Substitutions in a minibinder against a Gemmatimonadota CoA-binding protein

The target was a CoA-binding protein from a Gemmatimonadota bacterium, possibly a single domain of it.

Target sequence: MGEVHHIAVVGLSRNLEKPARRVPSYLAAKGYDVIPVNPNAERLLGRVSSPNLESVKGTIDLVLIFRPDADAGSLIEQAVHHPEKPAIWLQTGIRSVPEVDAARAEGRTVVQDLCIFRVHRALMD

Starting binder sequence: QLTSEQLAKDMKLILNLLSRQQISKSGSAKKLKKVVKKFFKSKSLKGKKKYYKKFKKNIDKYADKLEKFLKRQKKKGNYSDYEFFQ

Every structure and binding outcome here was computed, and nothing was tested experimentally.

The first mutant had alanine in place of Leu18, tyrosine in place of Phe55, leucine in place of Ala63 and histidine in place of Phe84. Its predicted affinity was lower than that of the starting binder, which remained the reference, the best design so far. Leu18, in the binder's first helix, had rested against the target's His120, Leu123 and Met124, whereas alanine reached only Leu123. Tyr55 also loosened its hold on that leucine, so thinner hydrophobic cover of the target's C-terminal helix may have contributed.

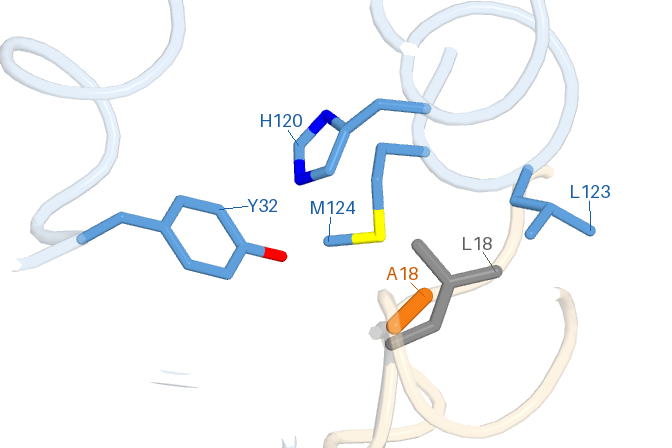
Alanine in place of Leu18 near Tyr32, His120, Leu123 and Met124, with the old side chain gray, the new one orange and target residues blue. The close-ups each come from a single predicted structure, whose polar contacts are dashed; the discussion ignores those that don't recur across predictions.

Arginine in place of Lys9, leucine in place of Ile14, valine in place of Ile23 and leucine in place of Lys56 left predicted affinity about level, and the reference stood. Arg9 added contact with the target's Gly107, and Leu14 with its Val119. Leu56 gave up lysine's salt bridge and hydrogen bond to the target's Asp113, so gains and losses may have cancelled.

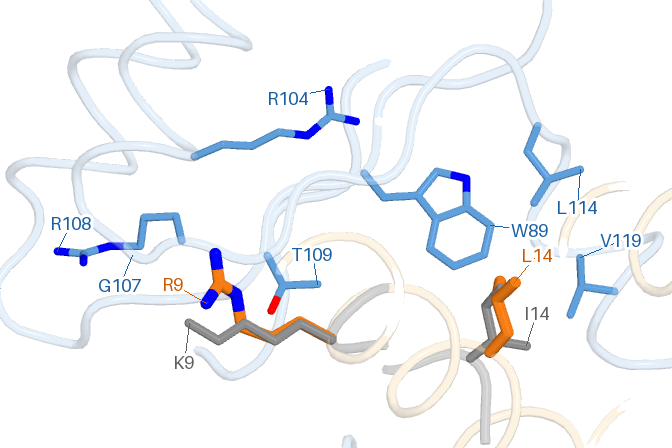
Leucine in place of Ile14 and arginine in place of Lys9, with target Trp89, Gly107, Thr109, Leu114 and Val119.

With asparagine in place of Asp10 and valine in place of Leu18, the binder was predicted to bind better and became the reference. In the first helix, Asn10 traded a salt bridge to the target's Arg104 for a hydrogen bond to the backbone of Val110, a strand residue suited to a neutral amide partner. Valine kept the contacts with the target's His120, Leu123 and Met124 that alanine had partly lost. Neither substitution was tried alone, so the credit could not be divided.

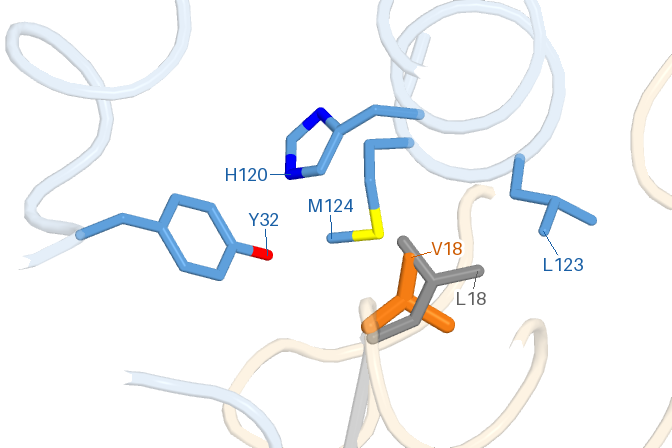
Valine in place of Leu18, with target Tyr32, His120, Leu123 and Met124.

A mutant carrying valine in place of Ser24, glycine in place of Ser28, methionine in place of Leu32 and serine in place of Glu67 was predicted to bind worse and was dropped. The binder's loop residue Ser24 had hydrogen-bonded to the backbone of the target's Leu123 and Asp125. Valine, which has no hydroxyl, kept only packing against Met124. Met32 also lost the target's Leu123, suggesting a weaker grip on the end of that chain.

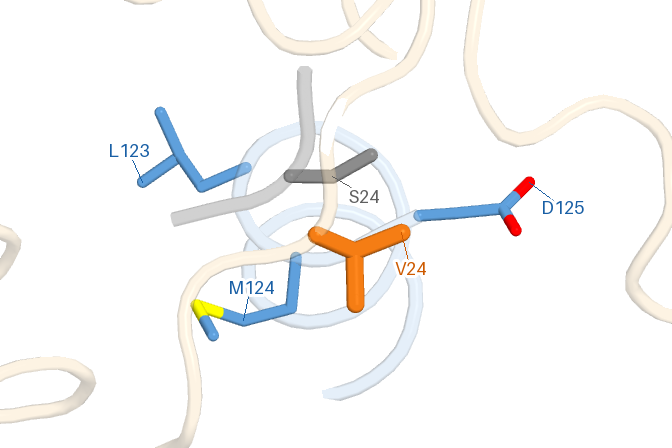
Valine in place of Ser24, with target Leu123, Met124 and Asp125.

Methionine in place of Asn16, histidine in place of Leu17, histidine in place of Gln21 and tyrosine in place of Ile59 were predicted to destabilize the complex severely, and none was kept. Asn16 had tied the first helix to the backbone of the target's Met1, Gly2 and Val4, which methionine failed to do. His17 put a polar ring where leucine had packed against the target's Tyr32 and Trp89. These losses probably outweighed a new hydrogen bond from Tyr59 to the target's Cys115 backbone.

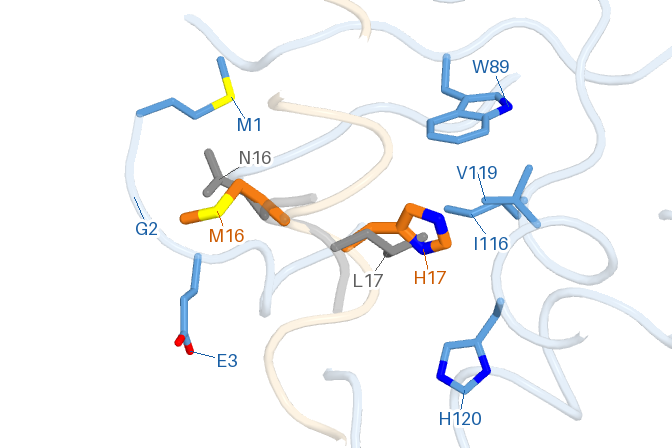
Histidine in place of Leu17 and methionine in place of Asn16, with target Met1, Gly2, Glu3, Trp89, Ile116 and His120.

Glutamate in place of Gln1 and alanine in place of Tyr62 made little difference to predicted affinity, leaving the reference unchanged. Gln1 had only grazed the target. In the third helix, Ala62 still touched the target's Ala122 but lost tyrosine's hydrogen bond to Asp125, which therefore seemed dispensable.

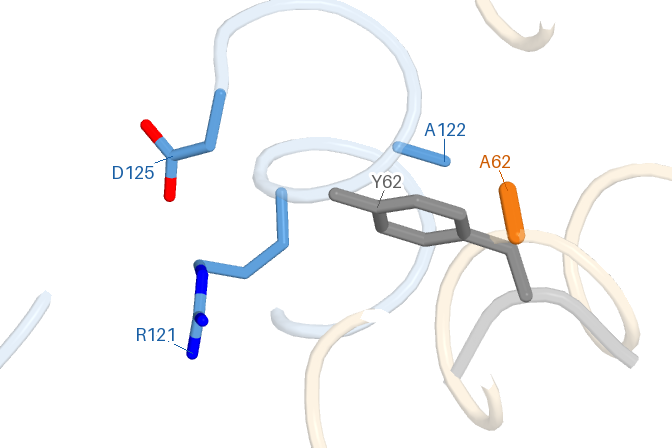
Alanine in place of Tyr62, with target Arg121, Ala122 and Asp125.

The mutant with asparagine in place of Gln6, serine in place of both Gln21 and Gln22, and leucine in place of Tyr82 was predicted to bind about as well, and was not adopted. Asn6 still lay against the target's Arg104. Ser21 lost contact with the target's Lys30 and Met124, but Ser22 picked up Met124, perhaps compensating. Position 82 stayed clear of the interface.

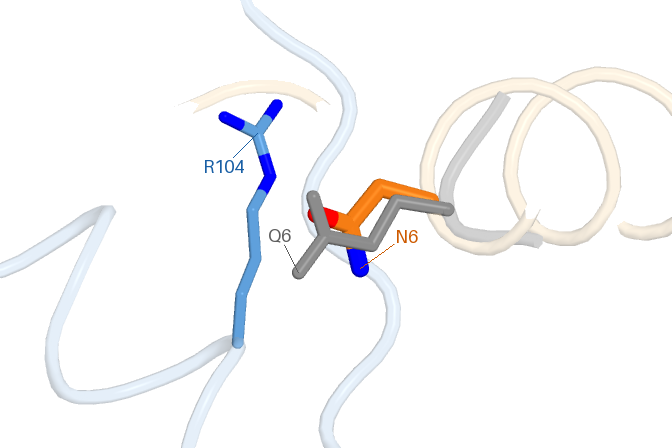
Asparagine in place of Gln6, with target Arg104.

Predicted affinity was higher with phenylalanine in place of Gln21, alanine in place of Ser28, serine in place of Ala63 and tyrosine in place of Phe84, and this mutant became the reference. Phe21 gave up a hydrogen bond to the target's Lys30 backbone and packed against Tyr32 and Met124, good partners for an aromatic ring. Ser63 stayed against the target's Arg118, while the binder's Glu67 gained a salt bridge to Arg121. Ala28 and Tyr84 made little or no contact. The ring was a plausible source of the gain, though it was never isolated.

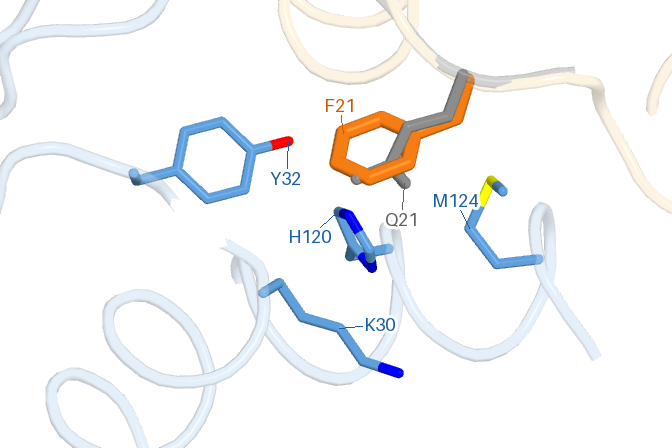
Phenylalanine in place of Gln21, with target Lys30, Tyr32, His120 and Met124.

Methionine in place of Leu2 and lysine in place of Ser19 had no clear effect on predicted stability and were not retained. Met2 lay against the target's Arg104 as leucine had. Lys19 reached the target's Glu3 but formed no salt bridge despite the opposite charge.

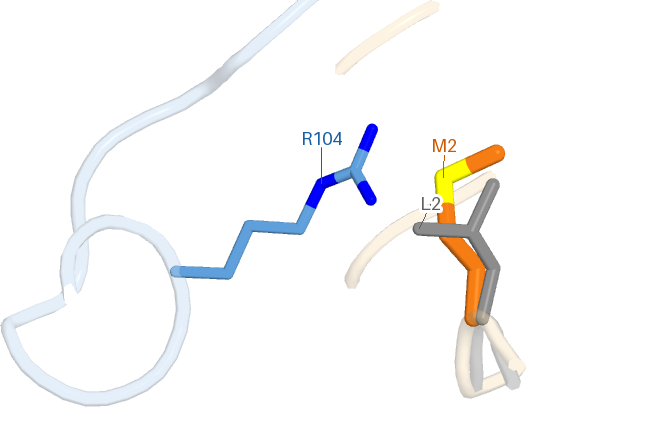
Methionine in place of Leu2, with target Arg104.

Asparagine in place of Arg20, alanine in place of Ser26, asparagine in place of Glu67 and glutamine in place of Tyr84 lowered predicted affinity, so the reference held. Asn20 hydrogen-bonded to the target's Glu3 but lost arginine's bond to His5. Neutral Asn67 could not keep the third helix's salt bridges from that position to the target's Arg118 and Arg121. Removing these complementary charges was a likely cost, as the other two positions were peripheral.

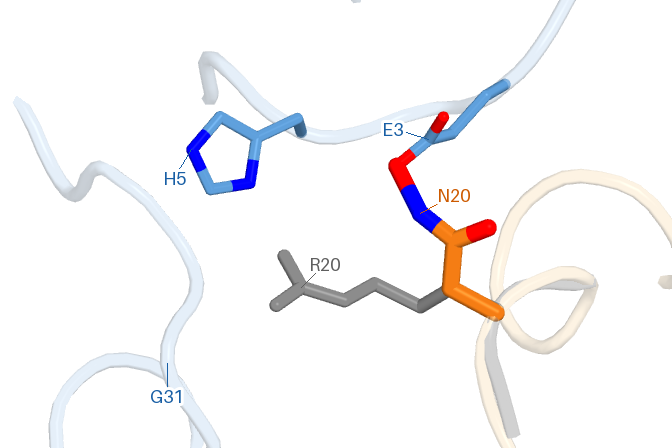
Asparagine in place of Arg20, with target Glu3, His5 and Gly31.

The complex was predicted to be less stable with glutamine in place of Leu2, histidine in place of Ser19, isoleucine in place of Ser63 and methionine in place of Phe85, and the mutant was set aside. Phe85, in the binder's tail, had nestled against the target's Arg22, Tyr26 and Phe117; methionine kept only Phe117. Ile63 spread onto the target's Arg121 and Ala122, while the binder's Glu67 lost its bridge to Arg121. Both the missing ring and the added bulk may have hurt.

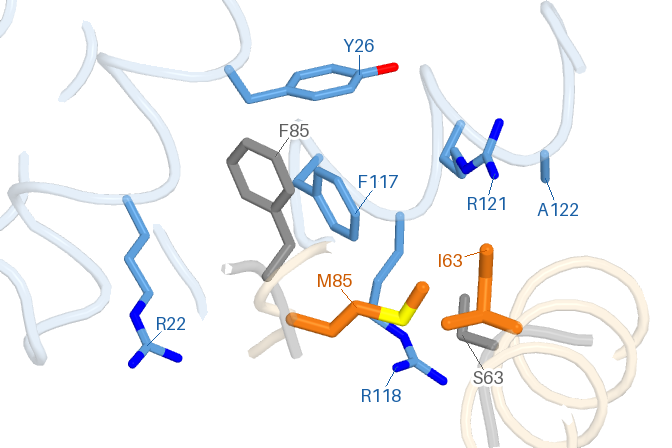
Methionine in place of Phe85 and isoleucine in place of Ser63, with target Arg22, Tyr26, Phe117, Arg118, Arg121 and Ala122.

With isoleucine in place of Leu2 and lysine in place of Arg20, predicted affinity was essentially unchanged, and the reference stayed. Ile2 still met the target's Arg104. Lys20 preserved the contacts with the target's Glu3 and His5 and added Tyr32, suggesting that either long, basic side chain could serve.

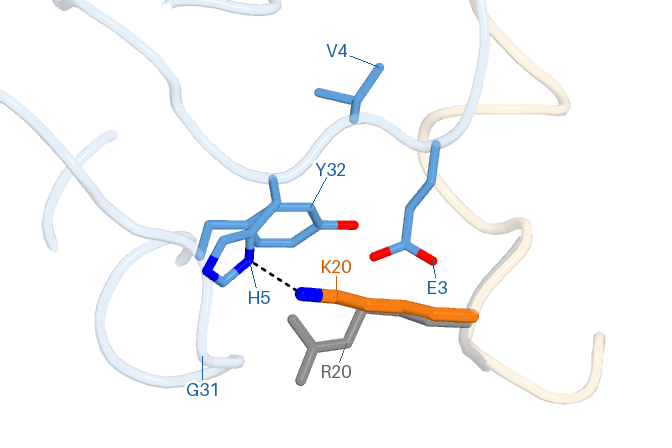
Lysine in place of Arg20, with target Glu3, His5 and Tyr32.

A mutant with leucine in place of Gln1, glycine in place of Leu13, glutamate in place of Arg20 and phenylalanine in place of Glu67 was predicted to bind far worse and was discarded. Leu13 had anchored the first helix among the target's Met1, Leu62, Ala87, Trp89 and Thr109. Glycine left that largely hydrophobic site unfilled, and the binder shifted position. Glu20 lost the bond to the target's His5 and Phe67 lost the arginine salt bridges, so several causes were possible.

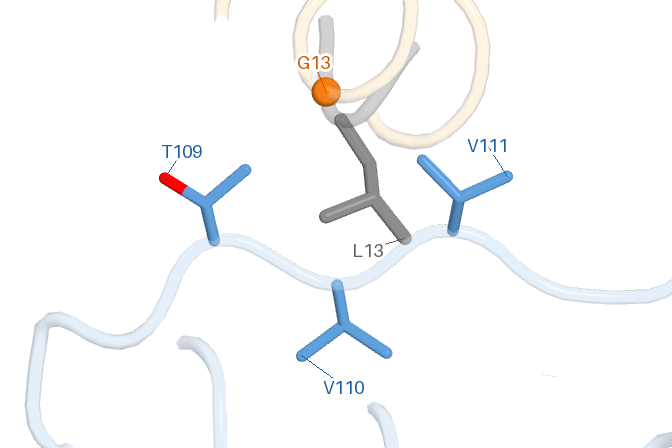
Glycine in place of Leu13, with target Thr109, Val110 and Val111 and the old binder laid onto the new pose.

Tyrosine in place of Gln22, phenylalanine in place of Ile23, tryptophan in place of Ser63 and aspartate in place of Gln86 were predicted to destabilize the complex and were not carried forward. Trp63 reached beyond the target's Arg118 to Pro19, Val23, Cys115 and Phe117. However, the binder moved, and its Asp60 and Asp64 lost their salt bridges to Arg118. The large ring may have won its contacts by displacing the third helix.

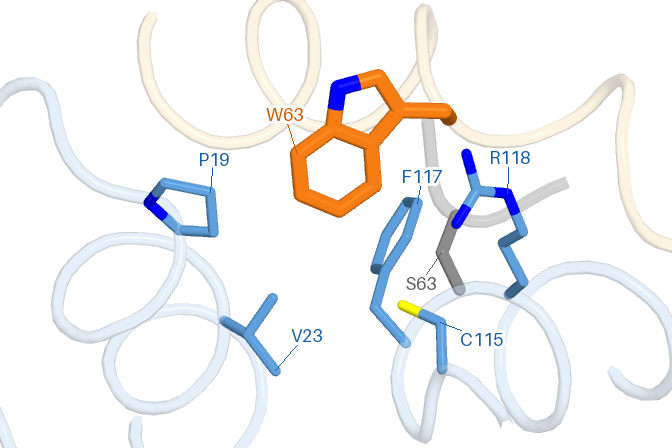
Tryptophan in place of Ser63, with target Pro19, Val23, Cys115, Phe117 and Arg118 and the old binder laid onto the new pose.

Predicted affinity was lower with valine in place of Lys56 and leucine in place of Ile59, and the reference was kept. Val56 lost the hydrogen bond to the target's Asp113 backbone and scarcely reached Leu114. Leu59 retained the target's Arg118 and Val119, yet the binder's Asp60, Asp64 and Glu67 each lost a salt bridge. Since leucine at 56 had been tolerated earlier, a subtly reseated third helix seemed a likelier cause than the missing lysine alone.

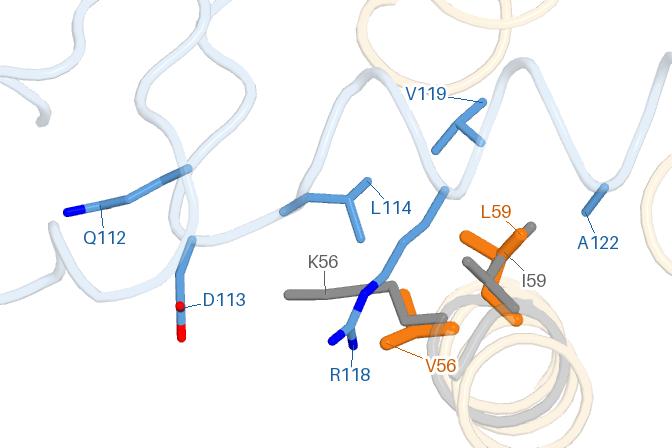
Leucine in place of Ile59 and valine in place of Lys56, with target Asp113, Leu114, Arg118 and Val119.

Isoleucine in place of Leu13, asparagine in place of Tyr62, aspartate in place of Tyr84 and valine in place of Phe85 gave a much lower predicted affinity, and the mutant was rejected. The binder shifted, with Ile13 leaving the hydrophobic site for the target's Arg104 and Val85 leaving the aromatic patch. Asp84 found a salt bridge to the target's Arg21, but that apparently could not offset the loss of both anchors.

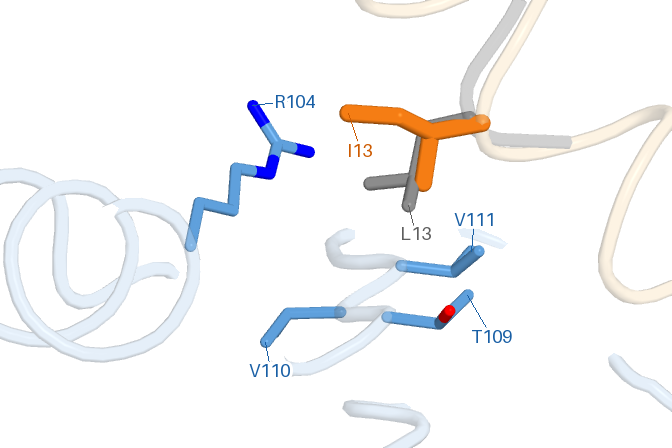
Isoleucine in place of Leu13, with target Arg104, Thr109, Val110 and Val111 and the old binder laid onto the new pose.

With leucine in place of both Lys9 and Phe85, the binder was predicted to bind much worse, and the reference remained. Leu9 lay against the target's Arg104, abandoning Thr109 and the hydrogen bond to the Gly107 backbone. Leu85 lost the target's Arg22, Tyr26 and Phe117 and merely brushed Ser25. As with methionine and valine, a nonaromatic side chain appeared a poor match for that patch, although position 9 may have shared the blame.

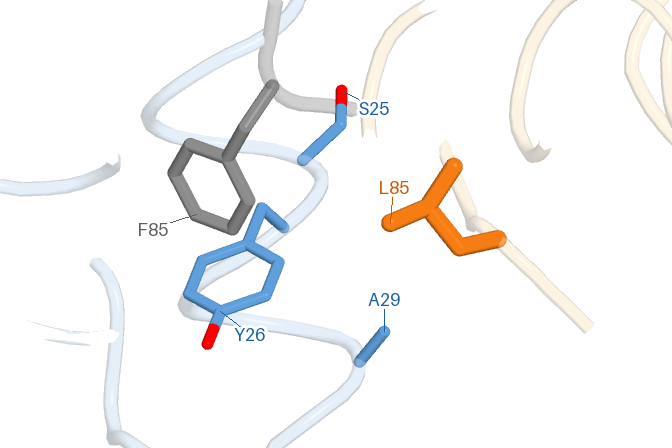
Leucine in place of Phe85, with target Ser25, Tyr26 and Ala29.

The best design overall was the reference carrying Asn10, Val18, Phe21, Ala28, Ser63 and Tyr84. It was predicted to bind far better than the starting binder, with a confidently modelled interface.

Final binder sequence: QLTSEQLAKNMKLILNLVSRFQISKSGAAKKLKKVVKKFFKSKSLKGKKKYYKKFKKNIDKYSDKLEKFLKRQKKKGNYSDYEYFQ

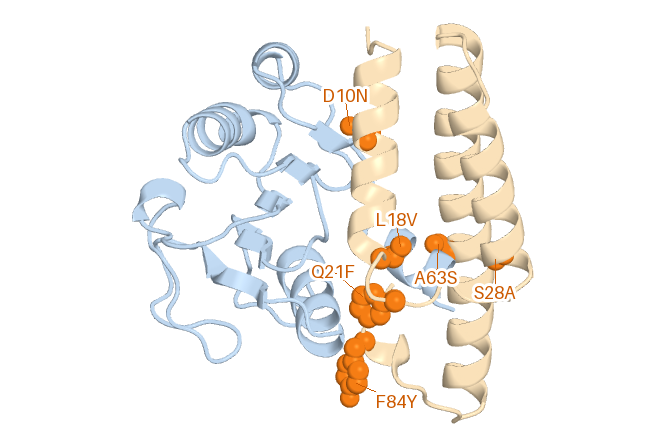
The final complex, with the target pale blue, the binder pale orange and side chains that differ from the start as orange spheres.

Although substitutions always came in groups, the predictions favored hydrophobic anchors on the binder: Leu13 in the site around the target's Trp89, Leu17 and Phe21 against its Tyr32, Val18 against its Leu123 and Met124, Ile59 against its Val119, and aromatic Phe85 against its Tyr26 and Phe117. Around these, they favored Asn10, Asn16 and Ser24 for hydrogen bonds to the target's backbone, and long, basic side chains at binder positions 9 and 20. The target's Arg118 and Arg121 were best matched by the binder's acidic Asp60, Asp64 and Glu67, with a small residue at 63. The predictions weighed against glycine or isoleucine at binder position 13, alanine at 18, bulk at 63, loss of the charge at 67 and loss of the ring at 85.